# Design review: a minibinder for a Sporomusa CheW-like protein

An arginine on a loop, beside a patch of proline, leucine and isoleucine side chains, was the most distinctive residue of this site. The target was a CheW-like domain-containing protein from Sporomusa, and the sequence used may be one domain of it.

Target sequence: MYQNELQLLIISLGDRRYGIDIDQIAYLTNFDPTESAVGFDQLLTATSFANCHYSKMLLIKQKLQTPILINEPDEVATCKVSDIRKLPDILTVAAGNKGVWGLLPQENNLIILIDFYKNHLFIQLTRHIDKQIYSAVTRSEYK

Starting binder, 63 residues: DDFFLFLSREEKRELFRRAHDAFLEENGDYLRSSSSNKREKIYRVIKIIFRLAFGDDDDDIFR

Predicted structure:
């Protein structure tokens, strides 16, 4: 059956609101400061961090990954796919490299839609983990 | 290549204005409901996306 709706996890970062397709999420668990992770704000901005109060760790449907630290989610919202607006053409490639794939209008704001599979920093962090595992296995074989 | 680093401040300002104008043109149906706050909120969101796409920059290019 074709589905015309999405369910979005809504996260605020400062005065900005972001939506993540629930179907991409594997687990949402409490923040563990002893675990290596990357901030959601760090995935989006290279130079500055909004006021972040990490409370949750988000894992997407992917085997190897760095967990993503997020603020307490605002809500889960349902939206019609037809309500999603495309990015302006001149922003599509560069914003797409951050995982931005659309905008969802609401009464008083626009929600920025994020796809973590397309976020370049997140992809690079996964490659780094894979390299570290390979190096550790190689060193233990030669002891 | 990151061509944005080679743009002048004026060229960056023009690129932002074109992005904002393109979004408003494509979404006229959303804007016809005439809440004055919608245009300002769209401006803010496009500014955020521009910064995500091209990195943080001088606030002057958004004025």
């Amino acid at each position: 059956m074709y589905q015309n709706e999405l369910q979005l996890l809504i996260i605020s970062l400062g005065d900005r609101r972001y939506g993540i397709d629930i179907d991409q999420i594997a687990y949402l668990t409490n923040f563990d400061p002893t675990e290596s992770a990357v901030g959601f704000d760090q995935l989006l901005t290279a130079t500055s961090f909004a006021n972040c109060h990490y409370s949750k760790m988000l894992l997407i449907k992917q085997k190897l990954q760095t967990p993503i630290l997020i603020n307490e989610p605002d809500e889960v919202a349902t939206c019609k796919v037809s309500d999603i607006r495309k990015l302006p053409d001149i922003l599509t490639v560069a914003a797409g490299n951050k995982g931005v794939w659309g905008l969802l209008p609401q009464e008083n704001n626009l929600i920025i839609l994020i796809d973590f599979y397309k976020n370049h920093l997140f992809i690079q962090l996964t490659r780094h983990i894979d390299k570290q595992i390979y190096s550790a296995v190689t060193r233990s074989e030669y002891k | 290549d990151d061509f944005f680093l080679f743009l002048s401040r004026e060229e960056k300002r023009e690129l932002f204005r074109r992005a904002h104008d393109a979004f408003l043109e494509e979404n006229g149906d959303y804007l016809r409901s005439s809440s004055s706050n919608k245009r300002e909120k769209i401006y803010r969101v496009i500014k955020i996306i521009f910064r995500l796409a091209f990195g943080d920059d001088d606030d002057d290019i958004f004025r």

All structures and changes in binding described here were predicted by computation, and none was measured.

The starting binder met the target with two helices. On helix 1, Leu15, Ala19 and Phe23 lay along the target's stretch from Arg85 to Leu91, while Asn27 and Asp29 made polar contacts with Arg85. Helix 2 ran from target Asn108, across the strand residues Leu103, Leu110 and Ile112, to Ala94 and Ala95.

## 1. F23W

For predicted binding to the target, F23W was beneficial, and it was carried forward. On helix 1, Phe23 had rested against target Arg85, Pro88, Leu103 and Leu110. Tryptophan kept all of these but Leu110 and added a hydrogen bond to the backbone of target Lys86. The indole NH, a donor that phenylalanine lacks, probably explained the gain, since it let an aromatic side chain also satisfy the loop's polar backbone.

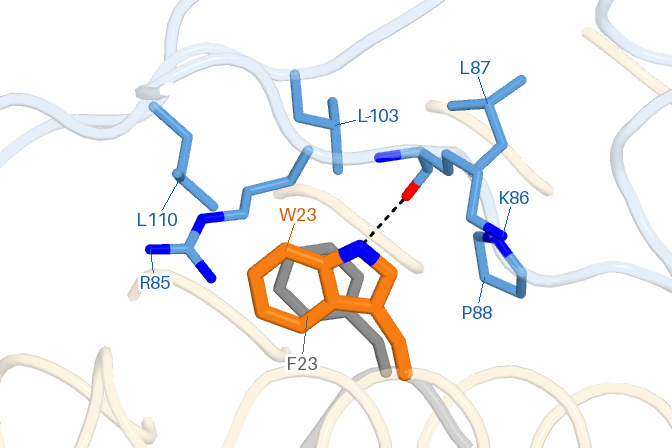
F23W, with the old side chain in gray, the new one in orange and target residues, including Arg85, Lys86, Pro88 and Leu103, in blue. Only one of the repeated predictions is pictured each time, with dashes for its possible hydrogen bonds; the text counts only contacts that most of the models share.

## 2. F50P

With F50P in place, predicted binding was far weaker than for the best design so far. Phe50, on helix 2, had leaned on target Leu91, and the mutant could not be placed reliably on the target. Proline removes both the aromatic ring and a backbone NH that a helix needs, so lost packing, a distorted helix or both could have been responsible.

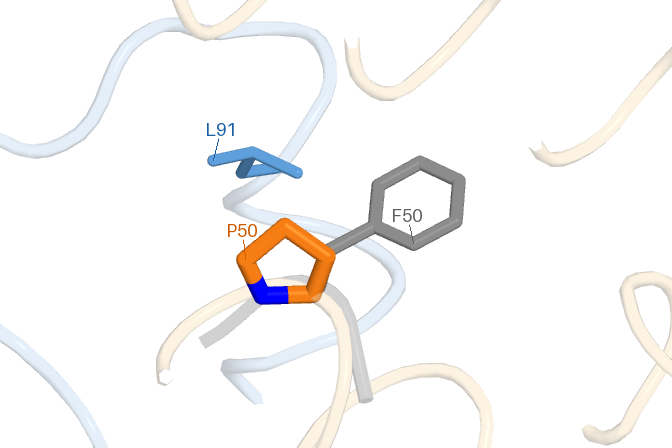
F50P beside target Leu91.

## 3. L52I

The binder with L52I was expected to bind far more avidly than the best design so far, and the mutation was kept. Leu52, on helix 2, had touched target Leu44 and Thr45 and made a backbone hydrogen bond to Lys98. Isoleucine retained Leu44 and that bond, exchanging Thr45 for packing against Lys98 and Val100. Binder Ile49 also gained contact with target Ile112. As leucine and isoleucine are the same size, the benefit probably came from shape, with branching nearer the backbone suiting this largely nonpolar spot.

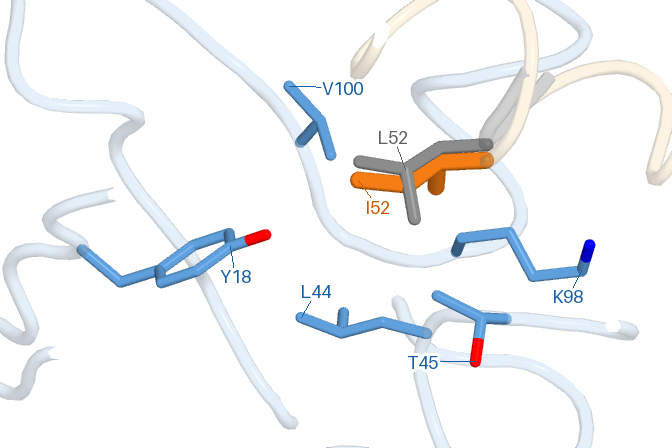
L52I among target Leu44, Thr45, Lys98 and Val100.

## 4. E26M/K41R/F50H/F54Q

E26M/K41R/F50H/F54Q was evaluated next. This mutant was predicted to bind far more weakly than the best design so far, and it yielded no dependable complex. Beforehand, binder Glu26 had sat near the like-charged target Asp89, and binder Lys41 had hydrogen-bonded to the backbone of target Asn108. On helix 2, Phe50 and Phe54 had both covered target Leu91, with Phe54 also reaching Ala94. Putting polar side chains over that hydrophobic surface was a plausible cause, although no mutation was isolated.

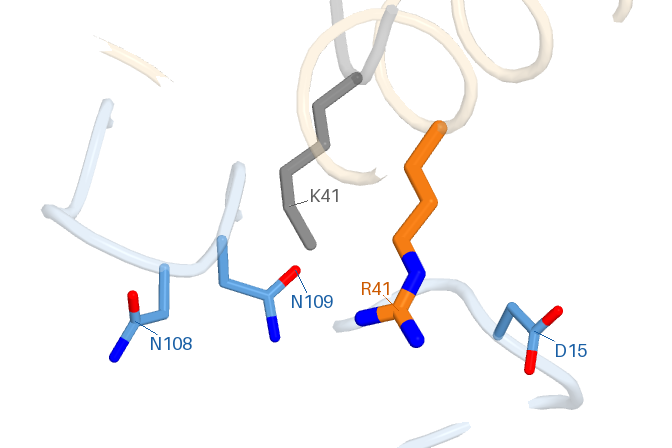
K41R near target Asp15, Asn108 and Asn109.

## 5. K38A

K38A was expected to leave the strength of the complex about unchanged, and it was not adopted. Lys38, on helix 2, had only grazed target Glu107, and alanine made no lasting contact. Binder Tyr30 lost a hydrogen bond to the backbone of target Gln106 at no evident cost. Neither that bond nor the lysine appeared essential here.

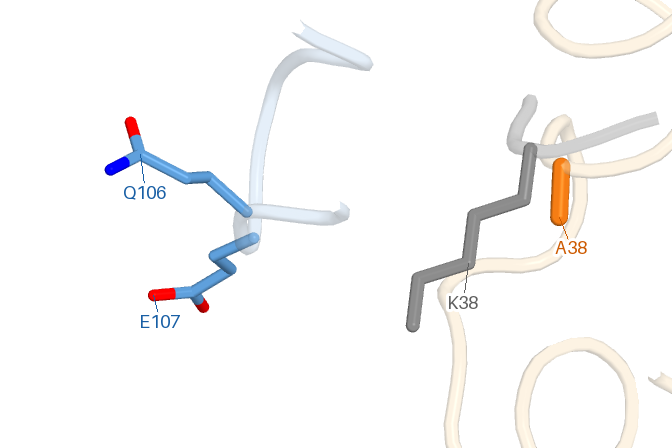
K38A near target Gln106 and Glu107.

## 6. L15A/E26L/D29A/F50Y

For modelled binding, L15A/E26L/D29A/F50Y was very harmful, leaving no trustworthy bound arrangement. The alanines removed the helix 1 side chains that had met target Ile90 (Leu15) and formed a salt bridge with target Arg85 (Asp29). F50Y added a hydroxyl to the ring that had lain on target Leu91. E26L removed a negative charge near target Asp89, but any relief from repulsion was outweighed. The damage could not be assigned to one mutation.

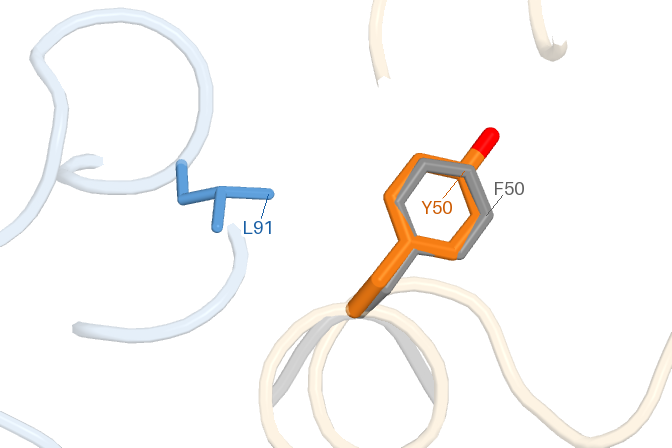
F50Y beside target Leu91.

## 7. K38Y

With K38Y in place, computed binding was weaker than for the best design so far. Like alanine, tyrosine gave up the glancing contact with target Glu107 and found no stable partner, so losing the lysine was an unlikely explanation. This time, however, binder Asn27 and Asp29 lost their hydrogen bond and salt bridge to target Arg85, and binder Glu26 was no longer near target Asp89. The loosened hold on Arg85 may have caused the decline, though the contacts did not show how a helix 2 mutation disturbed helix 1.

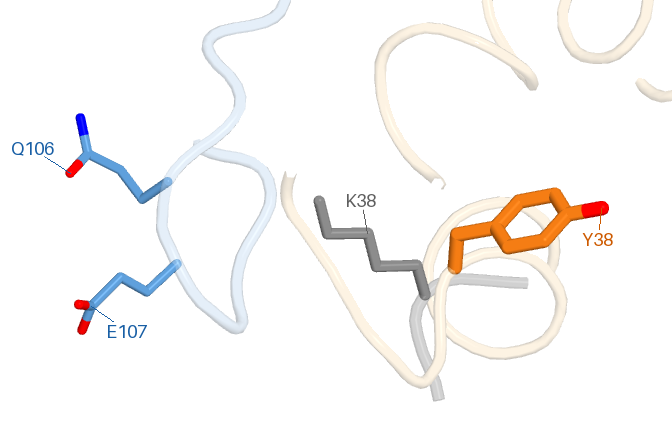
K38Y near target Gln106 and Glu107.

## 8. I42M

The binder with I42M was expected to bind far less avidly than the best design so far. Ile42, on helix 2, had sat against target Leu110, and with methionine the binder's position became uncertain. Both residues are hydrophobic, which suggested that this position needed the compact, branched shape of isoleucine more than a longer, flexible chain.

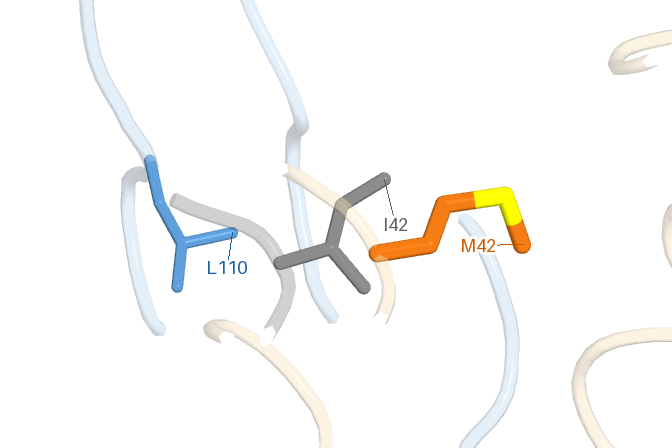
I42M beside target Leu110.

## 9. R44M/I48T/I49V

On evaluation, R44M/I48T/I49V was predicted to bind more strongly than the best design so far, and all three helix 2 mutations were carried forward. Arg44 had brushed target Asp15, whereas Met44 brushed target Arg16. Thr48 kept isoleucine's contacts with target Arg16 and Ile112. Val49 held on to target Ile112 but lost Leu87, Leu91 and Leu103, and binder Val45 also lost Leu103.

The reduced packing did not explain an improvement. Removing a positive charge near Arg16, or placing a more polar residue against it, may have helped, but neither was tested alone.

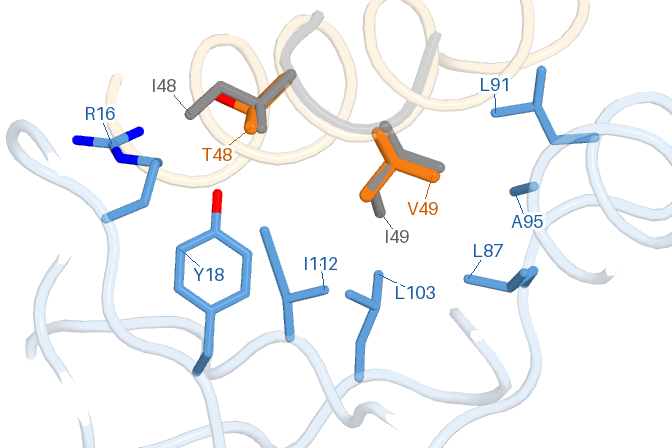
I49V and I48T with target Arg16, Leu87, Leu91, Leu103 and Ile112.

## 10. A19E

A19E was expected to weaken the complex greatly. Ala19, on helix 1, had fitted against target Pro88, Ile90 and Leu91, and glutamate kept only Ile90. Binder Glu26 also ceased to lie near target Asp89, without rescuing the mutant. A larger, charged side chain was probably hard to accommodate on this close-fitting nonpolar surface, where it would shed water without gaining a polar partner.

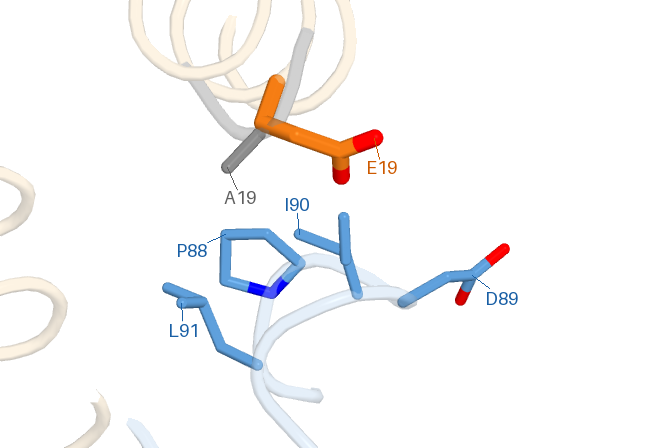
A19E with target Pro88, Asp89, Ile90 and Leu91.

## 11. V45T

For predicted binding, V45T was essentially inconsequential, and valine stayed. Val45, on helix 2, had contacted target Arg16, Leu110 and Ile112. The similarly shaped threonine kept the latter two and hydrogen-bonded to Arg16, while binder Lys41 gained a backbone hydrogen bond to the same arginine. The new bonds may only have repaid the cost of partly burying a hydroxyl.

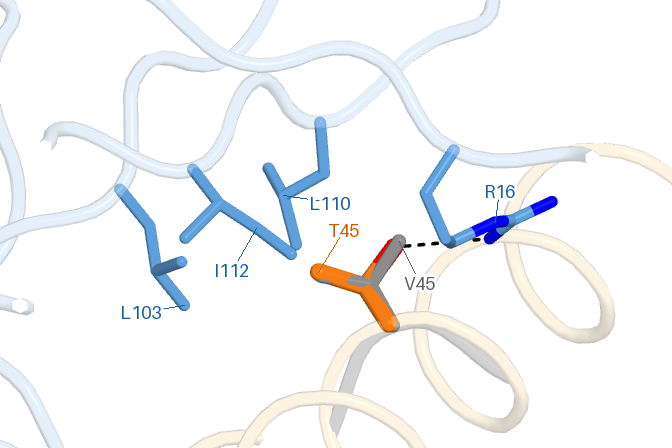
V45T among target Arg16, Leu103, Leu110 and Ile112.

## 12. N37R/K41I/D57H/D60E

With N37R/K41I/D57H/D60E in place, modelled binding was stronger than for the best design so far, and the set was kept. On helix 2, Lys41 had touched target Asn108 and Asn109 and hydrogen-bonded to the Asn108 backbone. Isoleucine gave up the bond but extended the packing to target Leu110, and binder Val45 regained target Leu103. Arg37 lightly touched target Asn108, where Asn37 had had no regular partner. Binder loop positions 57 and 60 made no persistent contact before or after. The added nonpolar packing made K41I the likeliest contributor, but its effect was not separated from the others.

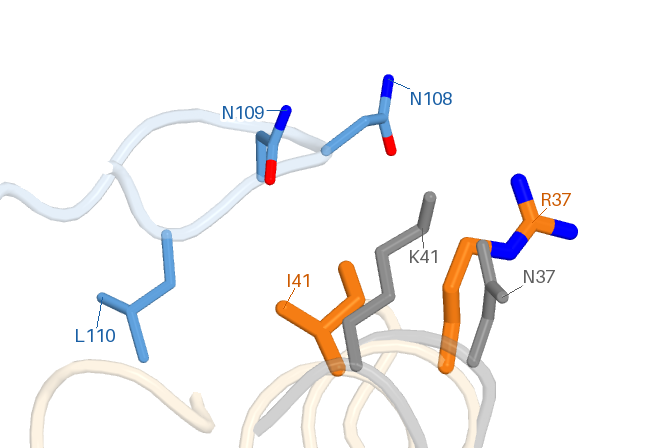
K41I and N37R with target Asn108, Asn109 and Leu110.

## 13. R51M

The binder with R51M was expected to bind about as avidly as the best design so far, and it was not retained. Neither arginine nor methionine at this helix 2 position engaged the target consistently, which probably explained why removing the charge mattered so little.

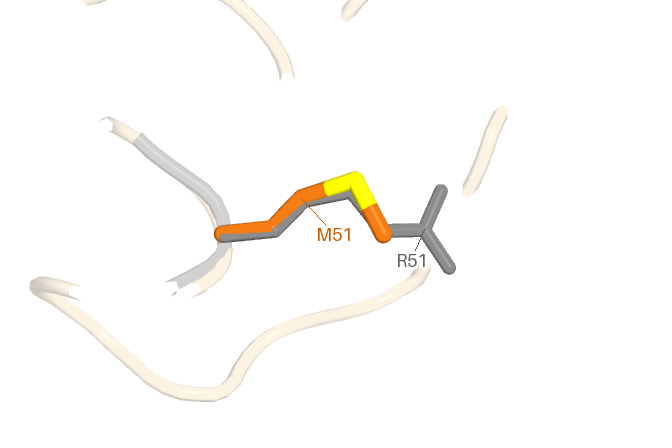
R51M, with no target residue close enough to be drawn.

## 14. N27D/Y30T/I52V

N27D/Y30T/I52V was evaluated and was predicted to bind far more weakly than the best design so far, with no credible placement on the target. Binder Asn27 had hydrogen-bonded to target Arg85. Binder Tyr30 had lain on target Pro105 and bonded to the backbones of Gln106 and Asn109, a reach that threonine was unlikely to match. Valine shortened the side chain at position 52 that had met target Leu44, Lys98 and Val100. Aspartate could in principle pair with Arg85, so the two truncations were the more natural suspects, though neither was isolated.

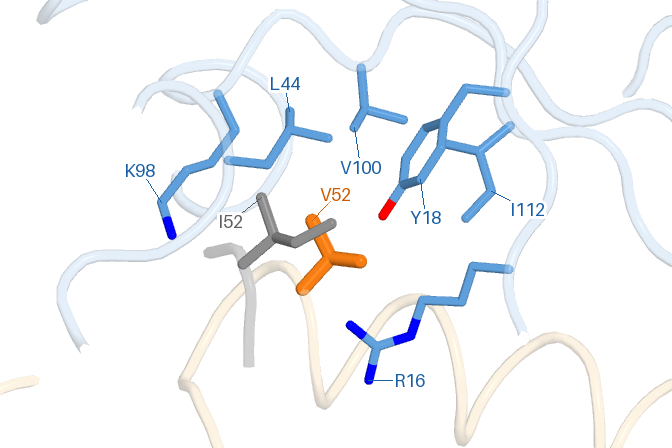
I52V with target residues including Leu44, Lys98 and Val100.

## 15. V45T

V45T, now alongside Ile41, was expected to leave the complex about as strong as before, and it was again set aside. Threonine preserved valine's contacts with target Leu103, Leu110 and Ile112 and replaced packing against Arg16 with a hydrogen bond. The same result in two backgrounds suggested that either small, branched side chain suited this position, with no net reward for the bond.

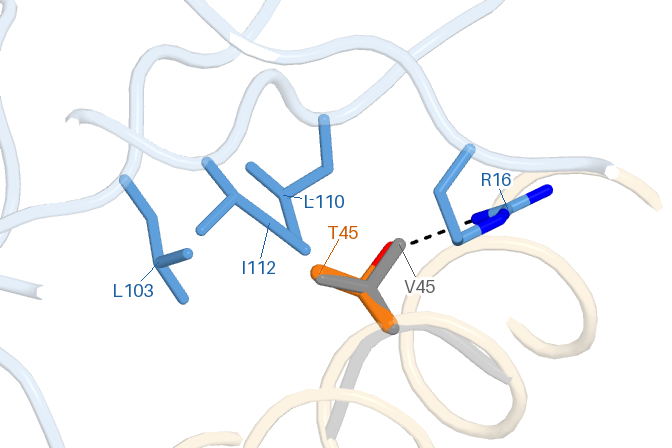
V45T beside target Arg16, Leu103, Leu110 and Ile112.

## 16. A19M/N27K/V45W/F54I

For computed binding, A19M/N27K/V45W/F54I was severely harmful, and the bound geometry could not be established. Methionine and tryptophan added bulk where Ala19 had fitted against target Pro88, Ile90 and Leu91 and where Val45 had fitted against the target's strands. N27K replaced a hydrogen-bond partner of target Arg85 with a like charge, and F54I removed the ring over target Leu91 and Ala94. Crowding, repulsion and lost packing were all plausible and could not be told apart.

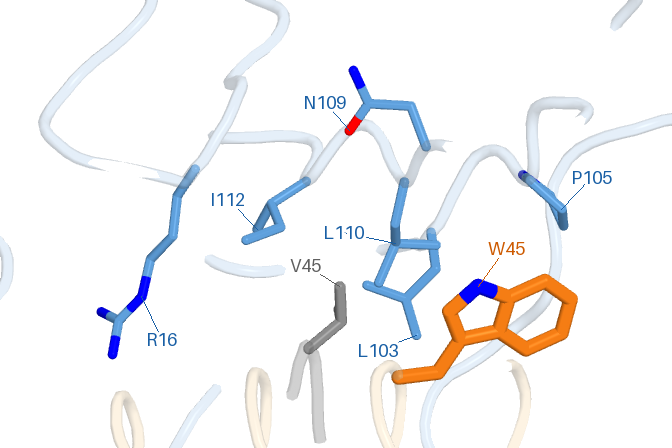
V45W with target residues including Arg16, Leu103, Leu110 and Ile112.

## The final design

The best design overall was mutant 12, which carried F23W/N37R/K41I/R44M/I48T/I49V/L52I/D57H/D60E. It was predicted to bind far better than the starting binder, and its interface was modelled with confidence.

Final sequence: DDFFLFLSREEKRELFRRAHDAWLEENGDYLRSSSSRKREIIYMVIKTVFRIAFGDHDDEIFR

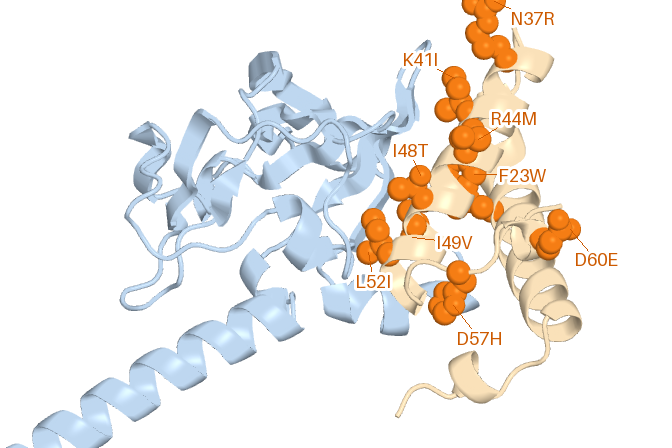
The whole final complex, with the target in pale blue, the binder in pale orange and side chains that differ from the start as orange spheres.

## What this target wanted from a binder

The predictions favored closely fitted nonpolar side chains, with polar contacts along the target's loops. The clearest evidence supported tryptophan at binder position 23, covering target Pro88 and Leu103 while bonding to the Lys86 backbone, and isoleucine at 52, against target Leu44, Lys98 and Val100.

Elsewhere on helix 1, the favored design had Leu15 and a small Ala19 against target Ile90, Asn27 and Asp29 as partners for target Arg85, and Tyr30 on target Pro105. On helix 2, the branched Ile41, Ile42, Val45 and Thr48 covered the target surface around Leu110 and Ile112. Ile46 met target Pro88, and Val49 ended up against target Leu91, Val100 and Ile112. Phe50, Ala53 and Phe54 covered the target helix from Leu91 to Ala95. Many of these preferences rested only on contacts or grouped mutations. Alanine at 38, threonine at 45 and methionine at 51 were tolerated without benefit.

The predictions argued against glutamate at 19, tyrosine at 38, methionine at 42 and proline at 50. With less certainty, they also disfavored polar replacements for Phe50 and Phe54, bulk at 19 and 45, shorter side chains at 15, 30 and 52, and removing the binder's partners for target Arg85.